Mutating a minibinder against a Pseudovibrio protein

The target is a gamma-glutamylcyclotransferase family protein from Pseudovibrio.

Target sequence: MAVYFAYGRMMHPDEMETKCPGAKCLGPAFMDGYRFIITSEGTHSMVQAPGKRVHGVLWDLRIAHVTVVDSAEALFRRAQDKVLLPVRCGNITRNAIVYFGKTSRTGKPHAKAWDKIVPAAEHWKFPAQYIDELKKWGL

Starting binder sequence: DDKEIIKQFKELLDKMKKSAGGSGYFDRTFYYFKMMDSEDRKMTLKAFRLLYEEFKEEEEEEEEEEEEEEEQ

Predicted structure:
Amino acid sequence: MAVYFAYGRMMHPDEMETKCPGAKCLGPAFMDGYRFIITSEGTHSMVQAPGKRVHGVLWDLRIAHVTVVDSAEALFRRAQDKVLLPVRCGNITRNAIVYFGKTSRTGKPHAKAWDKIVPAAEHWKFPAQYIDELKKWGL
Amino acid sequence: DDKEIIKQFKELLDKMKKSAGGSGYFDRTFYYFKMMDSEDRKMTLKAFRLLYEEFKEEEEEEEEEEEEEEEQ
């Protein structure tokens, strides 16, 4: 069993239901001290940014789900990091698997990496200011 | 015994490794797949097929965008 912080395409509930049936949603969550980016490889990542926050969703995964998520997070990347980090969910902090691109250079998103991020953020009712900032990456 | 499912997954994984950059993240994938029970193998194979289709759709869109840029 593992806890996974989705902050890209995989935070969309249809993606998780389709690719990881039986994964349990633990709810909307966030990481303080980071900001969302789209890397030059066209995929989501985050970088340290004091005072900023990345919003996402926590999922409770069994081992087979982790295998699928590893592959889903690796699509369109040359390389990535997979790290355990503290994530806030409600009043609780959980250590969760977080994926990063290895580059911090920014760029235009791949269509498939991007198309569900804003709809997912709207579904989870992330703060309006955060959603407005997200939308700028797709311009 | 899921010999056909395992064969299909191996073939799919080989296609994904050839097509995708960053294929090093598929290194133990086949090993873990063989350790799964039958239900998890079926779920995982289905999920990987969808991921491969999404990758192929993105390649088609990028090729179309490149053609449009060259025409302009």
């Amino acid at each position: 069993m593992a806890v996974y912080f989705a902050y890209g395409r995989m935070m969309h509930p249809d993606e998780m239901e389709t690719k990881c049936p039986g994964a349990k949603c633990l709810g909307p969550a966030f990481m303080d001290g980071y900001r969302f980016i789209i890397t030059s490889e066209g995929t989501h990542s985050m970088v340290q940014a004091p005072g900023k926050r990345v919003h996402g969703v926590l999922w409770d995964l069994r081992i087979a789900h982790v295998t699928v998520v590893d592959s889903a997070e690796a699509l369109f990347r040359r390389a990535q990091d997979k790290v355990l980090l503290p994530v806030r969910c409600g009043n609780i902090t959980r250590n969760a698997i977080v994926y990063f691109g290895k580059t911090s250079r920014t760029g235009k998103p791949h269509a498939k990496a991007w198309d569900k991020i804003v709809p997912a953020a709207e579904h989870w009712k992330f703060p309006a200011q955060y959603i407005d900032e997200l939308k700028k990456w797709g311009l | 015994d899921d010999k056909e499912i395992i064969k299909q997954f191996k073939e799919l994984l080989d296609k994904m490794k050839k097509s995708a950059g960053g294929s090093g993240y598929f290194d133990r994938t086949f090993y873990y797949f063989k350790m799964m029970d039958s239900e998890d193998r079926k779920m995982t194979l289905k999920a990987f097929r969808l991921l491969y289709e999404e990758f192929k759709e993105e390649e088609e869109e990028e090729e179309e965008e490149e053609e449009e840029e060259e025409e302009q």

All structures and binding outcomes here are computed predictions, and none comes from an experiment.

1. Q: Is the A47K/F55L/E61K mutant predicted to bind less well than the starting sequence? A: Yes, far less well. The binder's small A47 sits against target K19 and V68, whereas lysine leaves K19 for T18 and P21, perhaps avoiding a like charge. Binder L55 keeps target F76 but loses L75, and position 61 has little contact either way. The starting sequence remains the parent sequence.

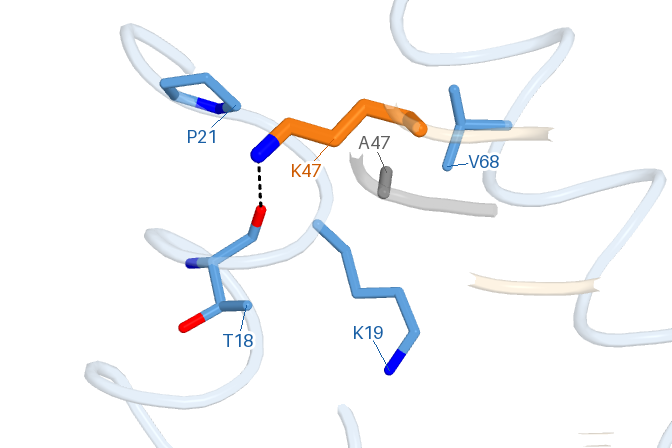
Binder A47K near target T18, K19, P21 and V68, with the old side chain gray, the new one orange and target residues blue. Here and below, any dashes link polar atoms that lie close in one sampled model; the description keeps to bonds found in a majority of the models.

2. Q: Does Y25I/L51F sacrifice predicted binding strength? A: Yes, a great deal. Isoleucine cannot make the hydrogen bond from binder Y25 to the backbone of target Q80. The bulkier F51 trades target S71 and L75 for V68 and F76, while binder E58 loses hydrogen bonds. Either mutation could be responsible.

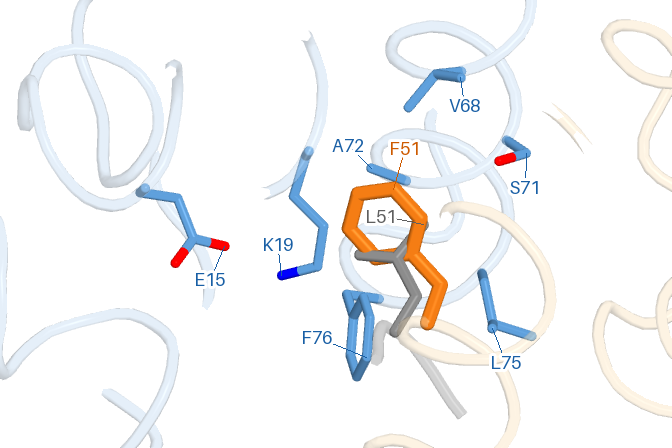
Binder L51F among target K19, V68, S71, A72, L75 and F76.

3. Q: How, does Y25F/F55Y change binding? A: It leaves predicted binding about as it is. Binder F25 gives up the hydrogen bond to target Q80 but lies against D70, S71 and A74, suggesting that the bond is dispensable. Binder Y55 loses steady contact with target L75 and F76. The parent sequence stays.

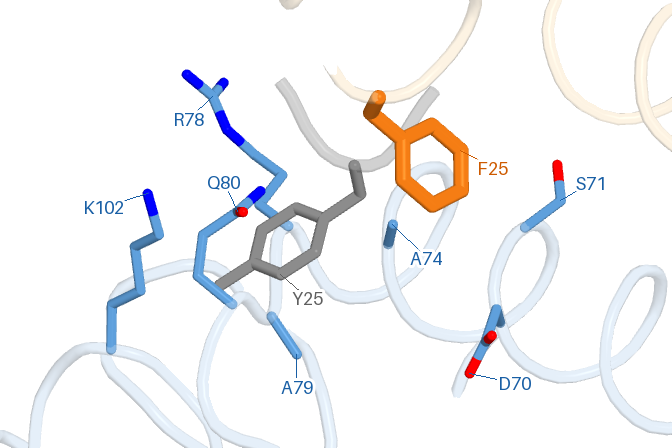
Binder Y25F beside target D70, S71, A74 and Q80.

4. Q: What is the effect of F48Y/E54M/E61A on binding? A: Very unfavourable: modelled binding suffers badly. Binder Y48 keeps target T67, V68 and S71 and adds hydrogen bonds, but M54 replaces salt bridges to target R9 and K19 with packing against K19 and F76. Position 61 hardly participates. The lost charge or a tight fit for tyrosine may outweigh the new bonds.

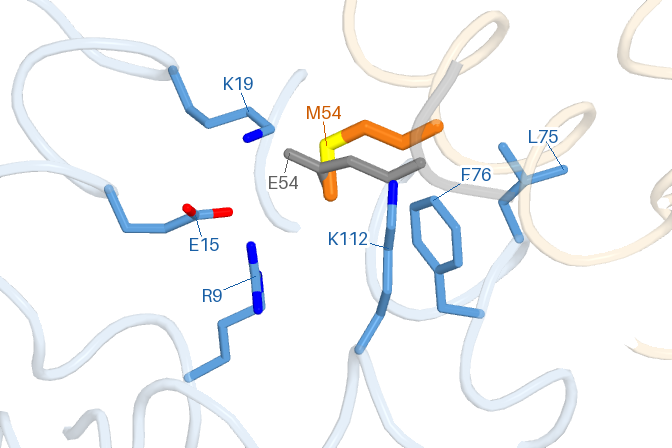
Binder E54M with target R9, E15, K19 and F76.

5. Q: Is binding preserved in the E54A/E58Q mutant? A: Yes, it is predicted to be essentially preserved, and the parent sequence stands. Binder A54 touches target F76 in place of the salt bridges, and Q58 only grazes F76 and H110, without the glutamate's hydrogen bonds. These polar links seem optional, so lost salt bridges alone are unlikely to explain mutant 4.

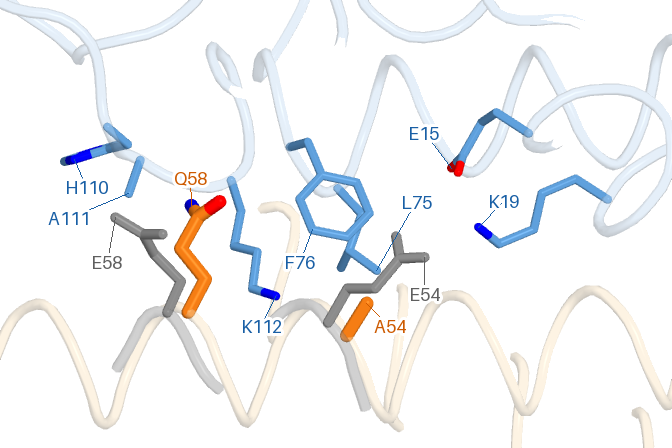
Binder E54A and E58Q near target K19, F76, H110 and K112.

6. Q: Quick question: does D40M/E54D/E58Q make the binder bind better? A: No, it is predicted to bind worse. Binder M40 keeps target A64 but forfeits the salt bridge to R62. D54 pairs with target K19 and K112, still near the negative E15, and Q58 rests on target H110. Since mutant 5 tolerates E58Q, the other mutations are likelier causes.

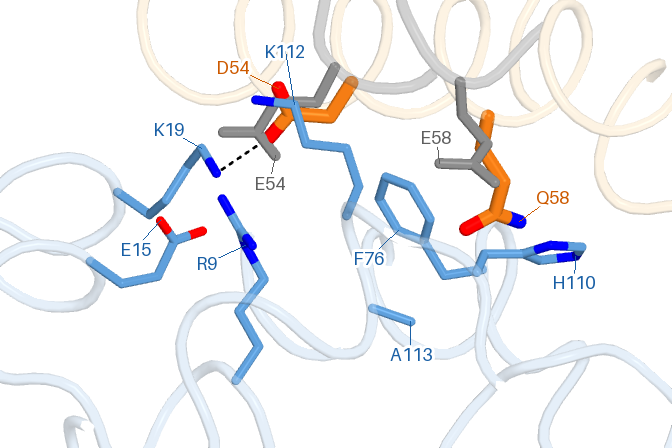
Binder E54D and E58Q with target E15, K19, H110 and K112.

7. Q: Is M16R/L51K expected to bind less well than the parent sequence? A: Yes, much less well. The mutant cannot be placed reliably on the target, so its contacts are unknown. In the parent sequence, M16 only brushes target S71, while L51 nestles among target K19, S71, A72 and L75. Burying a positive charge there, next to another lysine, is plausibly costly.

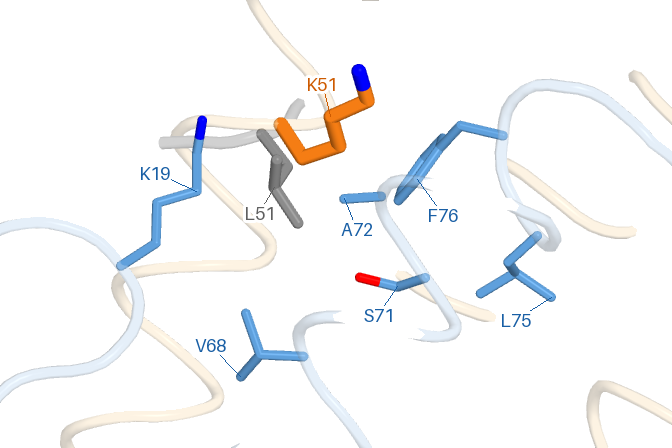
Binder L51K with target K19, S71, A72 and L75.

8. Q: Does E54L/F55M/E57D give up binding strength? A: Yes, computed strength falls sharply. Binder L54 exchanges its salt bridges for contact with target F76, while M55 loses F76 and keeps L75. The shorter D57 no longer pairs with target K112. Several losses along one stretch of helix may add up.

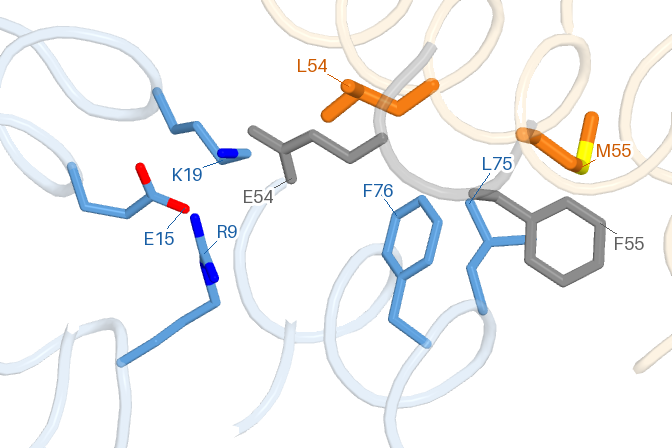
Binder E54L and F55M beside target R9, K19, L75 and F76.

9. Q: Briefly, what does F26M/E58M do to binding? A: Predicted binding stays much the same, and neither mutation is kept. Binder position 26 goes from grazing target S71 to no lasting contact. M58 loses the glutamate's hydrogen bonds yet still lies against target F76 and H110, again suggesting that this site needs no charge.

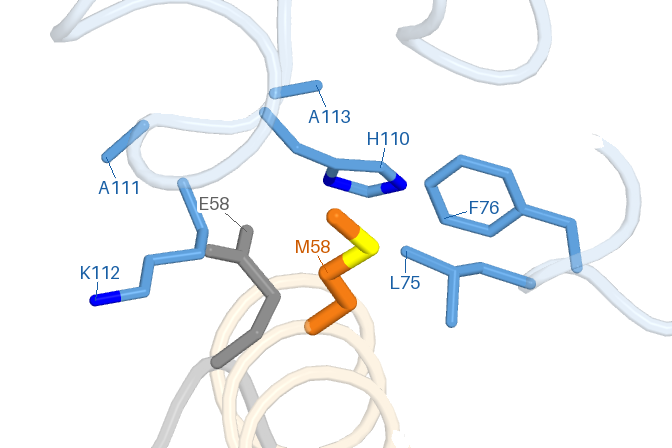
Binder E58M near target F76, H110, A111 and K112.

10. Q: How would you characterise the effect of D40S/E62R? A: Neutral: modelled binding is about unaltered, so the parent sequence stays. Binder S40 lets go of target R62 and A64. The binder's new R62 leans on target H110 and moves its hydrogen bond from that residue to the backbone of target E41. The D40 salt bridge is apparently either minor or compensated.

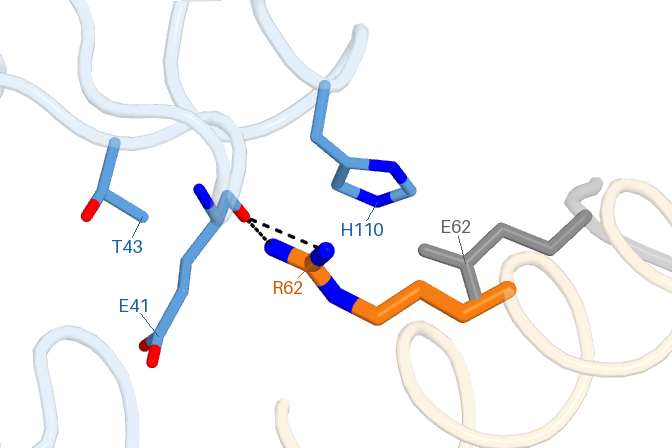
Binder E62R with target E41, T43 and H110.

11. Q: Does the T29A/T44V/F55Y mutant preserve binding? A: Predicted binding is preserved and improved, making this the new parent sequence. Binder V44 touches target A64 as well as V68, and replacing a hydroxyl with a methyl plausibly suits that nonpolar patch. Y55 retains target L75 and F76, while A29 remains peripheral. Binder F26, Y32 and L50 also gain contacts, and no single mutation can be credited.

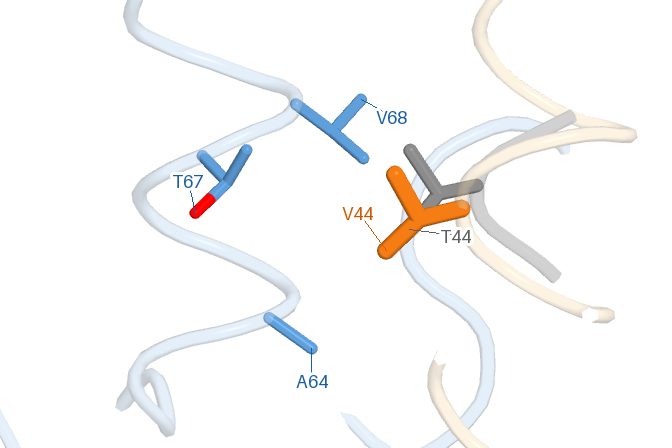
Binder T44V beside target A64, T67 and V68.

12. Q: Quick question: does M36Q/V44A/E54K improve binding? A: No, it is predicted to bind far worse. Binder A44 no longer reaches target A64 or V68, and Q36 loses target T67. K54 touches target F76 but cannot form the salt bridge to K19. Thinner nonpolar packing and the reversed charge may both contribute.

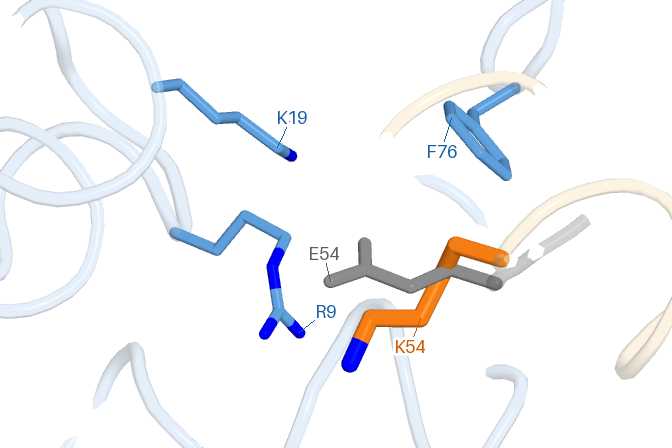
Binder E54K near target R9, K19 and F76.

13. Q: Does Y25W/L51F bind less well than the parent sequence? A: Yes, less well by prediction. Binder W25 holds target D70 and A74 but loses the loop residues A79, Q80 and K82. F51 gains target M10 and V68 while losing S71. Larger rings may fit these sites poorly, though their effects cannot be separated.

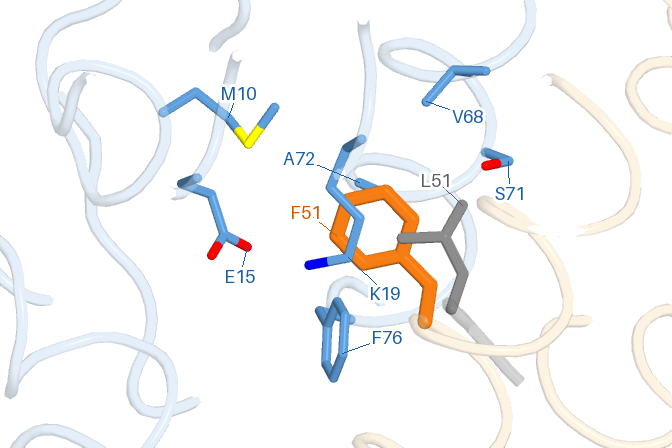
Binder L51F among target M10, K19, V68, S71, A72 and F76.

14. Q: Is binding strength sacrificed with D40E/V44F? A: Yes, the predicted loss is large. Binder E40 keeps the salt bridge to target R62 but leaves A64. F44 adds target T67, while binder M36 loses T67 and binder M43 loses target A64. The ring may be crowding its neighbours off the surface.

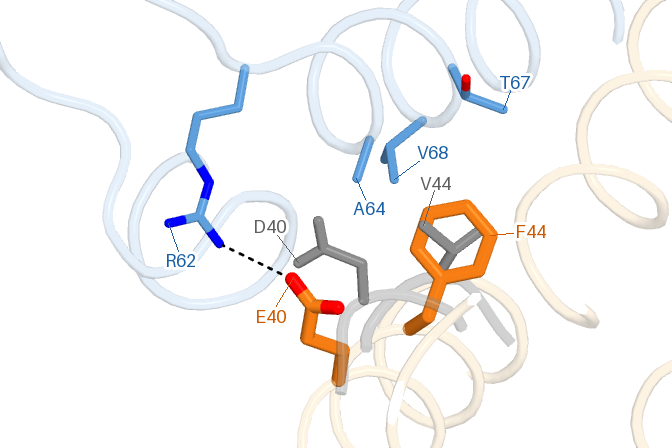
Binder V44F and D40E with target R62, A64, T67 and V68.

15. Q: In short, how does A20K/M43E/Y55L alter binding? A: It erodes predicted binding. Binder A20 makes a backbone hydrogen bond to target R78, whereas K20 touches L75 and brings a like charge near that arginine. E43 trades packing on target A64 and H65 for a salt bridge to R62. L55 keeps target L75 and F76. Repulsion and lost packing are both plausible causes.

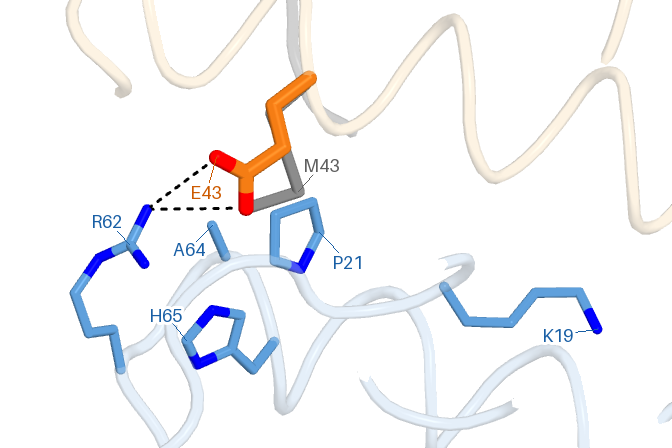
Binder M43E near target P21, R62, A64 and H65.

16. Q: What effect does Y25F/F48H have on binding? A: A favourable one: computed binding improves, and this mutant becomes the parent sequence. Binder F25 keeps the tyrosine's partners and adds target D81 and Y99, while binder S23 gains a hydrogen bond to the backbone of target A79. H48 retains target T67, V68 and S71 and hydrogen bonds to S71. Mutant 4 also has that bond, and mutant 3 also has Y25F, so neither feature alone ensures a gain.

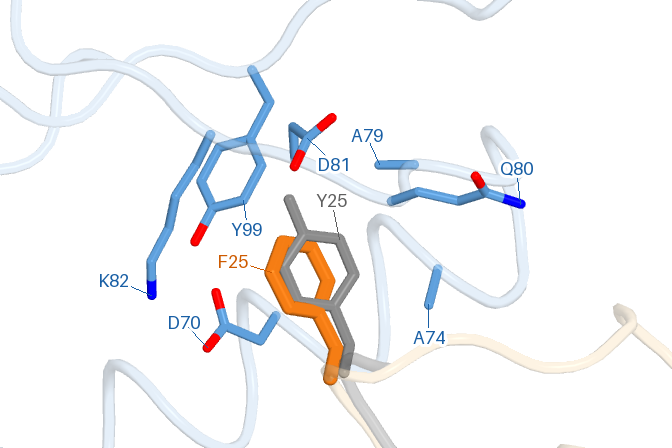
Binder Y25F among target D70, A74, A79, Q80, D81, K82 and Y99.

17. Q: Is binding maintained in the A47R/E57G/E62M mutant? A: No, it is predicted to be greatly reduced. Where binder A47 fits against target K19 and V68, arginine only skims V68, and the binder shifts position. M62 loses the hydrogen bond to target H110. Position 57 has no stable contact before or after, though glycine may weaken the helix. As in mutant 1, a long positive side chain seems ill suited to position 47.

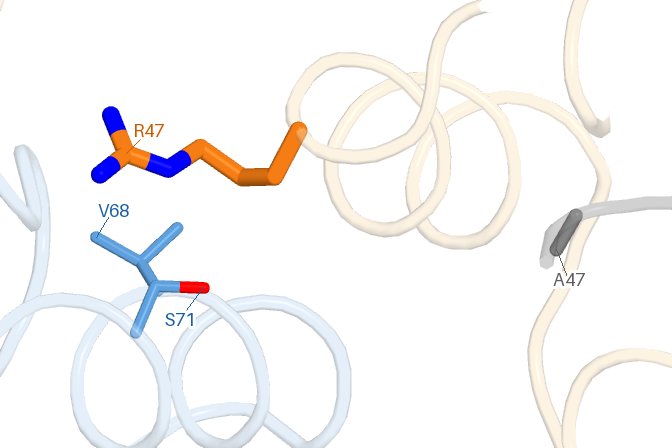
Binder A47R near target V68 and S71, with the old binder laid onto the new pose.

18. Q: Quick question: does R28Y/L50Q/E58W strengthen binding? A: No, expected binding stays about the same, and the parent sequence is retained. Binder W58 spreads from target F76 and K112 onto T43, H110 and A113, and Y28 removes a like charge near target K82. Meanwhile Q50 loosens from target K19 and binder L51 loses target F76, so gains and losses may cancel.

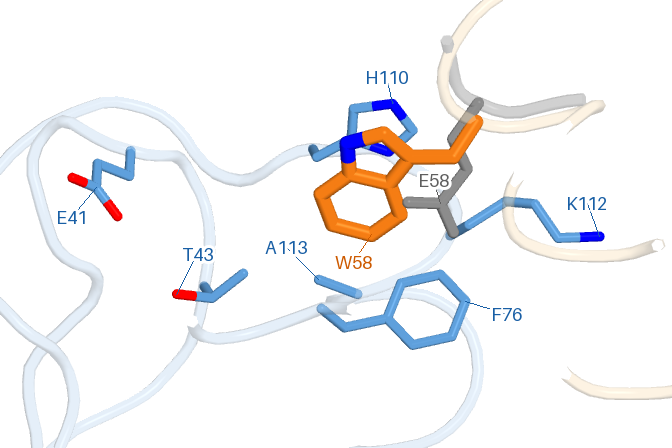
Binder E58W with target T43, F76, H110, K112 and A113.

The best design overall is mutant 16, which carries Y25F/T29A/T44V/F48H/F55Y and is predicted to bind better than the start, with a confidently modelled interface.

Final sequence: DDKEIIKQFKELLDKMKKSAGGSGFFDRAFYYFKMMDSEDRKMVLKAHRLLYEEYKEEEEEEEEEEEEEEEQ

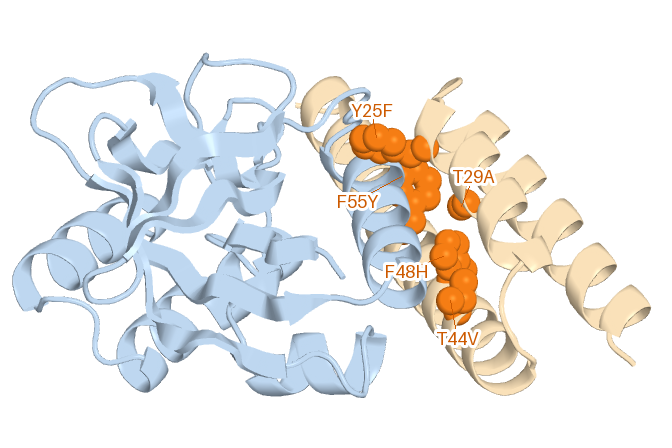
The whole final complex, with the target pale blue, the binder pale orange and side chains that differ from the start as orange spheres.

Q: What does this target want from a binder? A: The predictions favour closely fitted, mostly nonpolar packing along the target helix from A64 to F76, although grouped mutations make each preference an inference. On the binder's third helix, that means methionine at 43, a modest valine at 44, a small alanine at 47, a compact ring such as histidine at 48, leucine at 51 and an aromatic residue at 55. On its second helix, phenylalanine or tyrosine at 25 suits the site between target A74 and the loop from A79 to K82.

Polar contacts at the edges appear more negotiable. Binder position 58 accepts varied side chains, and D40 and E54 can give way to serine and alanine respectively, though their other replacements all occur in mutants predicted to be weaker. The predictions argue against long positive side chains at binder positions 47 and 51 near target K19, phenylalanine at 44 or 51, alanine at 44, and isoleucine or tryptophan at 25. They also give no support to trading nonpolar packing for an extra salt bridge.